A tyrosine stands among methionines, isoleucines and valines on a largely helical face of the target, a cyclic nucleotide-binding domain-containing protein from Betaproteobacteria. A 64-residue minibinder lays two helices against this face. The structures are computed, not measured, and every effect on binding is a judgment drawn from how a structure prediction model rates the interface.

Target sequence: MSLVIDTLRTSTITEELSDAEVDILAGLFEVRDYKAGEAIVQPNGDHPDNLYILAHGDIEVRLQSGEGESTIHVLKPGDLAGMITFVGGAASQVSAALYAVGNTKVLSLERARFESLINSHPMIVYKVMRGVARNMHGIVRRVNVQSAELSNYIYRTHGRY

Starting binder: MNEFIKEFVDAFVKLAKQSDHSELFLDLARNVLEIYKESGELNEDEAEEVDRIIEELEEYIKSR

Co-folded model of the target and the binder:
């Protein structure tokens, strides 16, 4: 039983996919290993256009602010990261850093590999992108309840409220 | 309009332009916009803007 397939089946982005579709999607993912304290995504650095799914371990999401760096969230197995740049958003709008807490395994999917399915398996692309949008919507709702500062940081909001 | 919503709409329009399945990705854009309208995060002016964007997407696909 593949770690990739097991992790994908627990993720919300595969809720609507058949087992055959999950198998196709799984073939596009790469497994990355990280040690405690290692950065998965650097602040202020180049950000790859990758979607990340936490397979094992924990990831701290840290926010850079004028008062230093603070942990704003901890990702658990099945959680997603990198969604904004994956859907085509500007990398400069991503200012959070991701750090492995302990020994951590992460699934990584390059946007270009995913987009290669656009004509051959358009329903996979549709269902995955809809799942990403739903996941991002859930995050926006939580942030709006907590603070405007966090919402501005994560999503770079302009004039919408 | 929410910058997050704009980024999603732009990404889905790009997919539609690249795809032999343009109507599928227009439907995706509509689906995402409807989710956000129903969340109560949009005021009346924003909801009308979302409706206009949906209409523009539909006309874009038809004009091809």

Each design mutates the parent, meaning the best binder so far. Residues numbered up to 64 below are the binder's, and all higher numbers are the target's.

The first design changes phenylalanine 4 to isoleucine, early in helix 1, where the ring rests on the target's Met136 and Tyr155. With this mutation, predicted affinity rises sharply. Ile4 settles against Ile84, Val140 and Val143, and the binder's Phe8 also reaches Ile84. A compact, branched side chain probably fits this aliphatic patch better than a flat ring. This design becomes the parent.

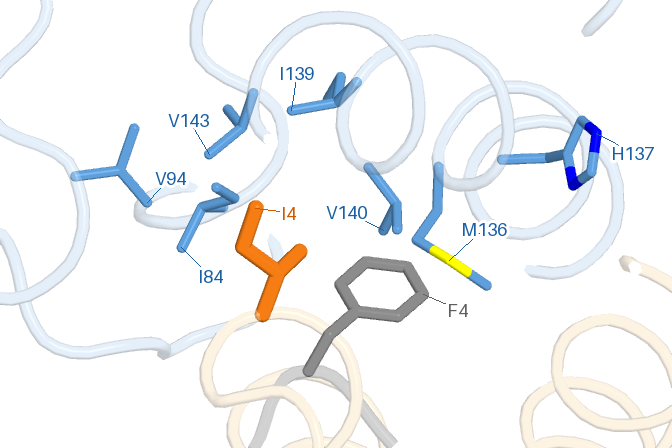
Phenylalanine 4 to isoleucine, with the old side chain gray, the new one orange, and target residues including Ile84, Met136, Val140 and Val143 blue. Throughout, dashed lines are the polar contacts of just the one model drawn; some don't hold up in repeat predictions, and the text doesn't count them.

Glutamate 7, in helix 1, lies against the target's Gly89, Ala90 and Gln93 and hydrogen bonds to the Ala90 backbone. A design carrying glutamate 7 to isoleucine roughly matches the parent in predicted binding. Ile7 only grazes Ile84, Gly88 and Ser92, so the lost hydrogen bond seems to have been worth little. The parent stays.

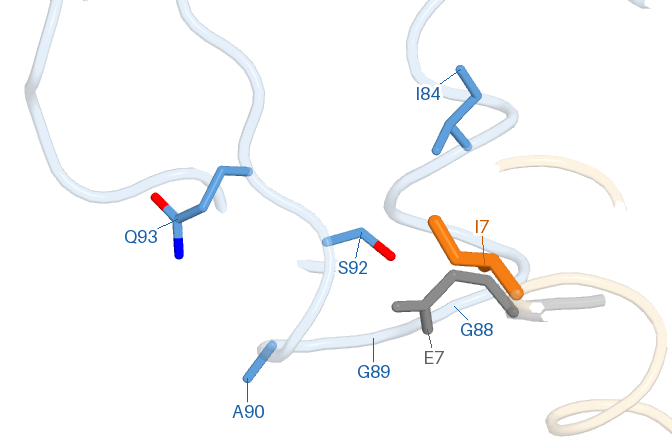
Glutamate 7 to isoleucine beside the target's Gly89, Ala90, Ser92 and Gln93.

The binder is next changed by leucine 28 to isoleucine, at a helix 2 position that meets the target's Tyr126, Met129 and Arg130. What follows for predicted binding is severe impairment. The model cannot place the binder reliably, leaving no new contacts to read. The two residues are isomers, so the likely problem is shape, with isoleucine branching closer to the backbone. Leu28 is kept.

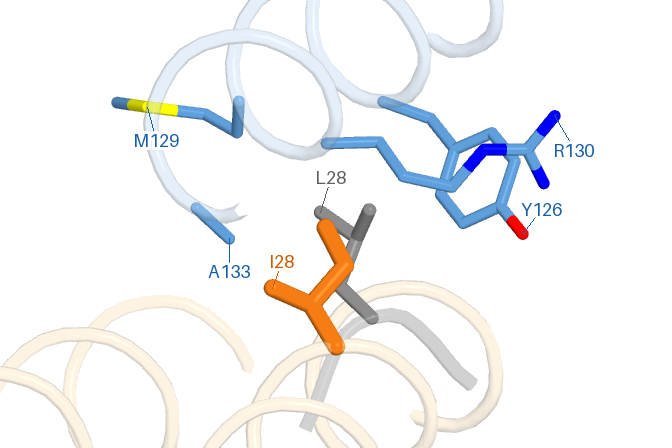
Leucine 28 to isoleucine near the target's Tyr126, Met129 and Arg130.

Isoleucine 4 to leucine alters the residue nestled against the target's Ile84, Val140 and Val143. Given this mutation, the model expects diminished binding. Leu4 lies on Met136 instead, much as phenylalanine did, and Phe8 loses Ile84. This suggests that position 4 needs isoleucine's particular shape as well as its hydrophobicity. Ile4 remains.

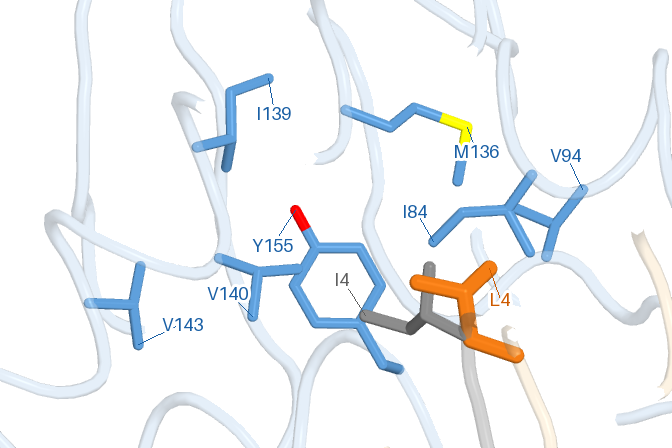
Isoleucine 4 to leucine among the target's Ile84, Met136, Val140 and Val143.

Aspartate 20 to serine is paired with leucine 24 to phenylalanine. Asp20, in the loop between the helices, makes a backbone hydrogen bond to the target's Asn119, and Leu24, in helix 2, touches Met123. Following these mutations, predicted binding is greatly reduced, and no dependable pose emerges. The ring may crowd the interface or the serine may unsettle the loop, but the two effects cannot be separated. Neither mutation is kept.

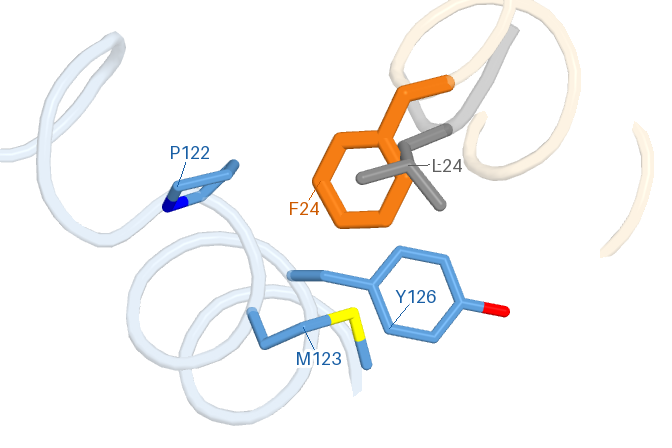
Leucine 24 to phenylalanine near the target's Pro122, Met123 and Tyr126.

Another design combines valine 32 to glutamate with glutamate 41 to alanine. Val32, in helix 2, contacts the target's Met136, while Glu41, in the loop beyond, hydrogen bonds to Asn144. The pair renders the binder less potent in the prediction. Glu32 lies on Ala133 and hydrogen bonds to His137, and Ala41 hardly reaches Val140. Either a charge on hydrophobic surface or the loss of the Asn144 bond could be responsible. The parent is unchanged.

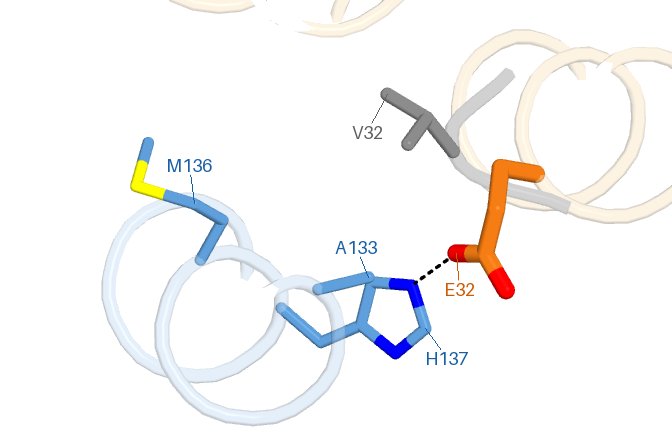
Valine 32 to glutamate beside the target's Ala133, Met136 and His137.

Serine 39 to histidine comes with glutamate 41 to lysine. Ser39, at the end of helix 2, only brushes the target's His137, and Glu41 has its bond to Asn144. With both mutations, modelled affinity falls. His39 leans on His137 and forms a backbone hydrogen bond to Asn144, which Lys41 scarcely touches. A positive charge near the target's Arg141 may be unwelcome, though the histidine could share the blame. Both are dropped.

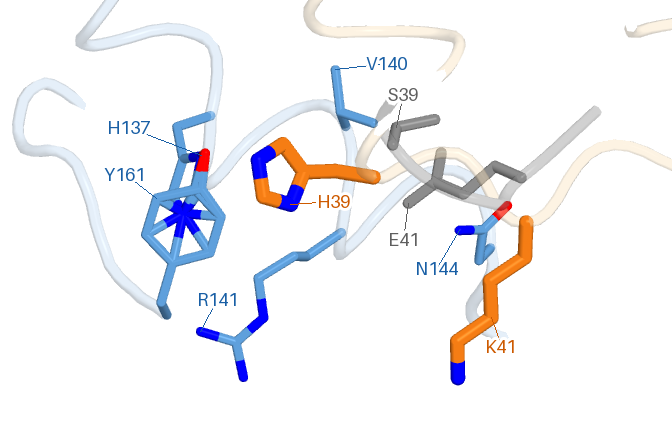
Serine 39 to histidine and glutamate 41 to lysine near the target's His137, Arg141 and Asn144.

Glutamine 18, at the end of helix 1, skims the target's Glu115, Ile118 and Asn119. The binder carrying glutamine 18 to leucine is about level with the parent in predicted binding. Leu18 skims the same residues, apparently too far out on the rim to bury much hydrophobic surface. Gln18 stays.

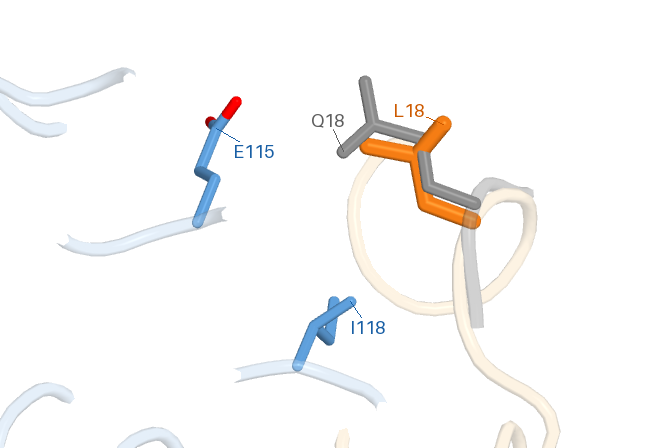
Glutamine 18 to leucine beside the target's Glu115 and Ile118.

Glutamate 41 to valine, made alone, replaces the side chain bonded to the target's Asn144. The predicted consequence is impaired binding. Val41 does find nonpolar contact with His137 and Val140, but this seems a poor exchange for a carboxylate at a polar, positively charged edge. That reading also fits the designs with alanine and lysine here. Glu41 is retained.

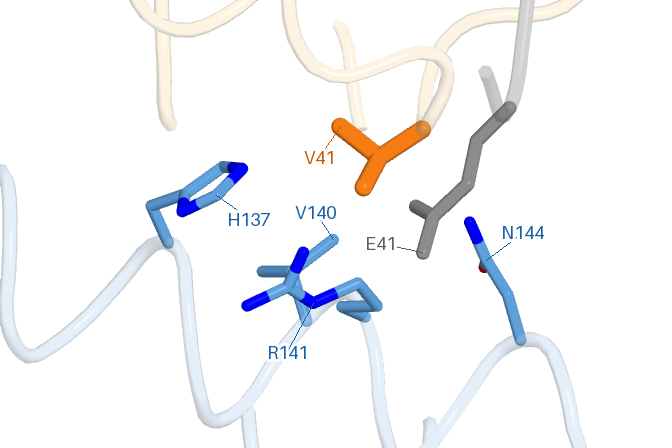
Glutamate 41 to valine near the target's His137, Val140, Arg141 and Asn144.

Isoleucine 35 to tyrosine and serine 39 to glutamate are made together in helix 2. Ile35 sits on the target's Ala133, Met136 and His137, and Ser39 is just within reach of His137. Given the pair, the model expects improved binding. Tyr35 lies against Arg134 and His137 and hydrogen bonds to the histidine, while Glu39 contacts His137 and forms a salt bridge with Arg141. A polar ring and an acid both plausibly suit this basic stretch, and neither can be credited alone. This design is the new parent.

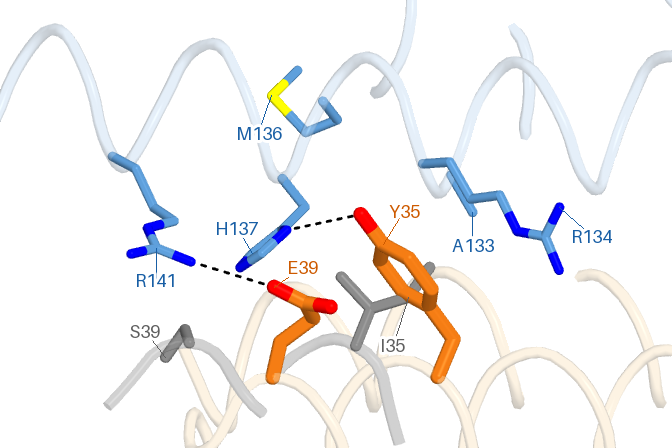
Isoleucine 35 to tyrosine and serine 39 to glutamate around the target's Arg134, His137 and Arg141.

Leucine 28 to phenylalanine enlarges the side chain that now rests on the target's Tyr126 and Arg130. After this mutation, predicted binding is much reduced, and the model finds no trustworthy placement. Taken with the isoleucine result, this suggests a snug spot that tolerates neither different branching nor extra bulk. The parent stands.

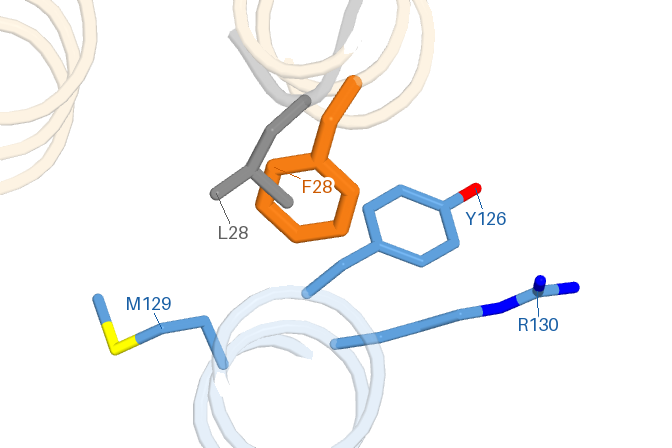
Leucine 28 to phenylalanine near the target's Tyr126, Met129 and Arg130.

Glutamine 18 to arginine puts a long, charged side chain where glutamine lightly touches the target's Ile118 and Asn119. It leaves the binder, by prediction, neither clearly more nor less potent. Arg18 forms a salt bridge with Glu115 and rests on Ile118, but an exposed ion pair may gain little over contact with water. The mutation is not adopted.

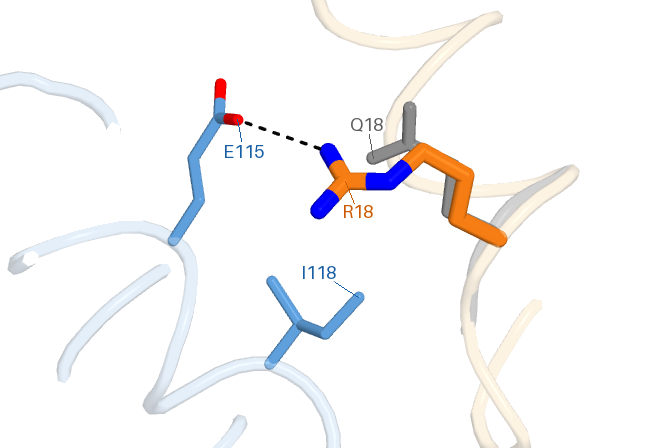
Glutamine 18 to arginine beside the target's Glu115 and Ile118.

Serine 19 to lysine accompanies glutamate 41 to serine. Ser19, in the connecting loop, touches the target's Ile118 and hydrogen bonds to Asn119. In this parent, Glu41 hydrogen bonds to His137 and forms a salt bridge with Arg141. With the two mutations, computed affinity drops. Lys19 holds no stable contact, Ser41 only grazes its former partners, and Asp20 loses its backbone bond to Asn119. Polar anchors disappear at both ends of the interface, and either loss could matter. Neither mutation is carried forward.

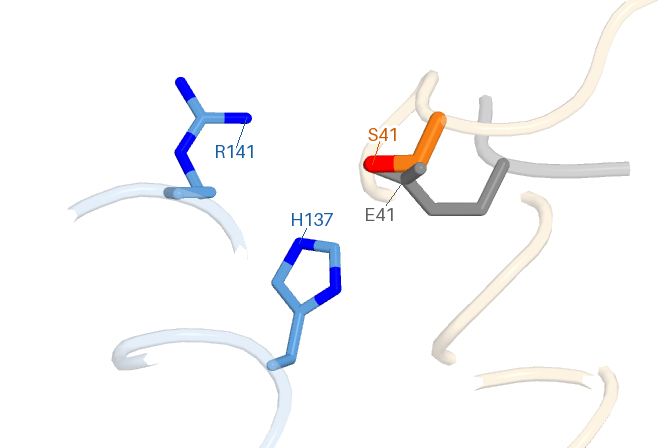
Glutamate 41 to serine near the target's His137 and Arg141.

Leucine 15, in helix 1, lies on the target's Ile118 and Met129. A design with leucine 15 to tyrosine outperforms the parent in predicted binding. Tyr15 packs against Glu115, Ile118 and Val125 and hydrogen bonds to Glu115. The binder's Phe8 now reaches Met129, and its Lys14 forms a salt bridge with Glu115. Tyrosine probably suits this boundary because its ring covers hydrophobic surface while its hydroxyl meets an acid. This becomes the parent.

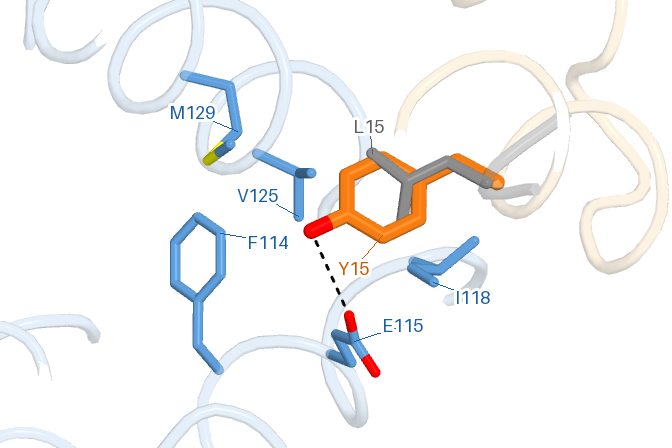
Leucine 15 to tyrosine among the target's Glu115, Ile118, Val125 and Met129.

Glutamine 18 to arginine is made again with Tyr15 in place, where glutamine still has only glancing contact with the target's Ile118 and Asn119. The prediction shows essentially no net effect on binding. Arg18 again pairs with Glu115 and touches Ile118. Since leucine was also neutral, this position appears to contribute little. Gln18 is kept.

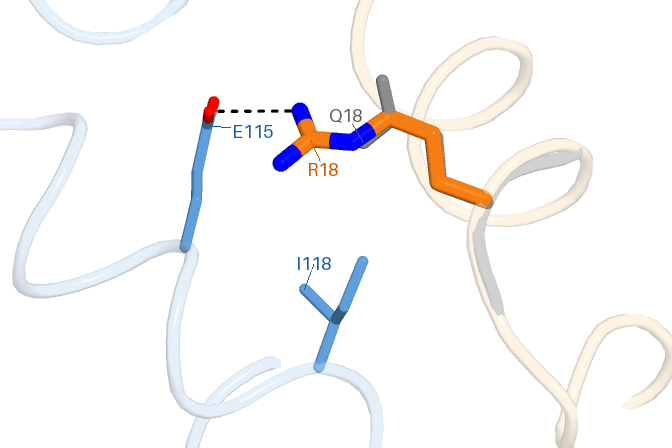
Glutamine 18 to arginine near the target's Glu115 and Ile118.

Asparagine 2 to leucine is combined with leucine 28 to phenylalanine. Asn2, at the start of helix 1, has no lasting contact with the target, while Leu28 rests on Tyr126 and Arg130. For this pair, the model expects greatly diminished binding. Leu2 stays out of the interface. Phe28 lies on Met123 and Tyr126, and the binder's Leu24 and Asp27 both lose Tyr126, which bonds to the binder's Asn31 instead. The ring is the likelier cause, given its earlier result. The parent is retained.

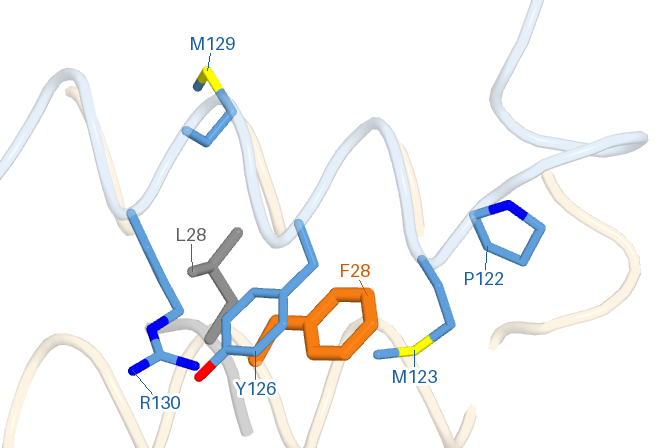
Leucine 28 to phenylalanine near the target's Met123, Tyr126 and Arg130.

Leucine 28 to phenylalanine is then made alone in the same parent, again replacing the contact with the target's Tyr126 and Arg130. Following it, predicted binding is steeply reduced. Phe28 once more shifts toward Met123, and Leu24 and Asp27 are parted from Tyr126, with no compensation evident from its new contacts with Phe12 and Asn31. The ring is therefore enough to cause the loss, probably by disturbing how helix 2 seats around Tyr126. Leu28 remains.

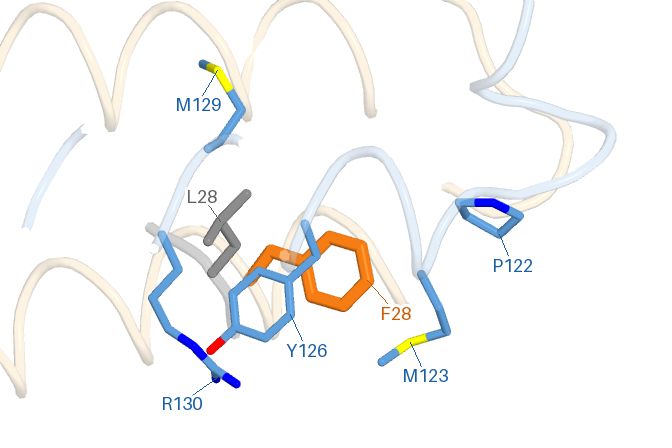
Leucine 28 to phenylalanine among the target's Pro122, Met123, Tyr126, Met129 and Arg130.

The best design overall carries phenylalanine 4 to isoleucine, leucine 15 to tyrosine, isoleucine 35 to tyrosine and serine 39 to glutamate. It is predicted to bind far better than the starting binder, with a confidently modelled interface.

Final binder: MNEIIKEFVDAFVKYAKQSDHSELFLDLARNVLEYYKEEGELNEDEAEEVDRIIEELEEYIKSR

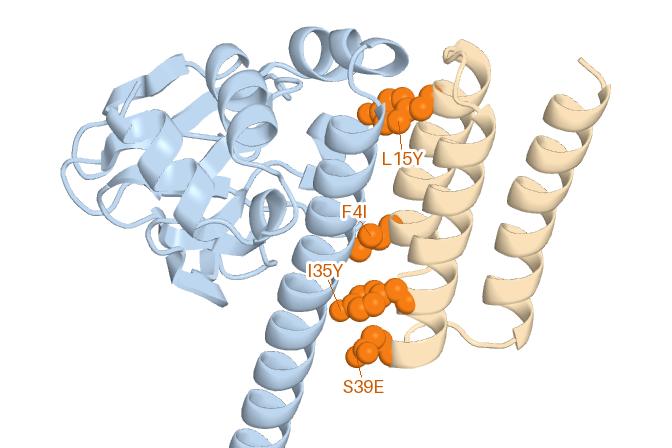
The whole final complex, with the target pale blue, the binder pale orange and the side chains that differ from the start as orange spheres.

Against this target, the predictions favor a closely fitted hydrophobic center with polar anchors at its ends. On helix 1, isoleucine is preferred at position 4, although its final contact is with Met136, so its first packing arrangement may not fully explain the advantage. Phe8, Ala11 and Phe12, never varied, cover the target's Val87, Met129 and their neighbors. Position 15 favors tyrosine, bridging Ile118 and Val125 to Glu115. On helix 2, Leu28 is the most sensitive position tested, holding Tyr126 alongside Leu24 and Asp27. The target's His137 and Arg141 are best met by Tyr35 and Glu39, tested only together, and by an acid at position 41.

The predictions argue against isoleucine or phenylalanine at 28, phenylalanine or leucine at 4, and giving up Glu41. With less certainty, since these were changed only in pairs, they favor leaving Ser19, Asp20, Leu24 and Val32 alone. The mutations tried at the rim positions 7 and 18 make little predicted difference, even when they add a salt bridge.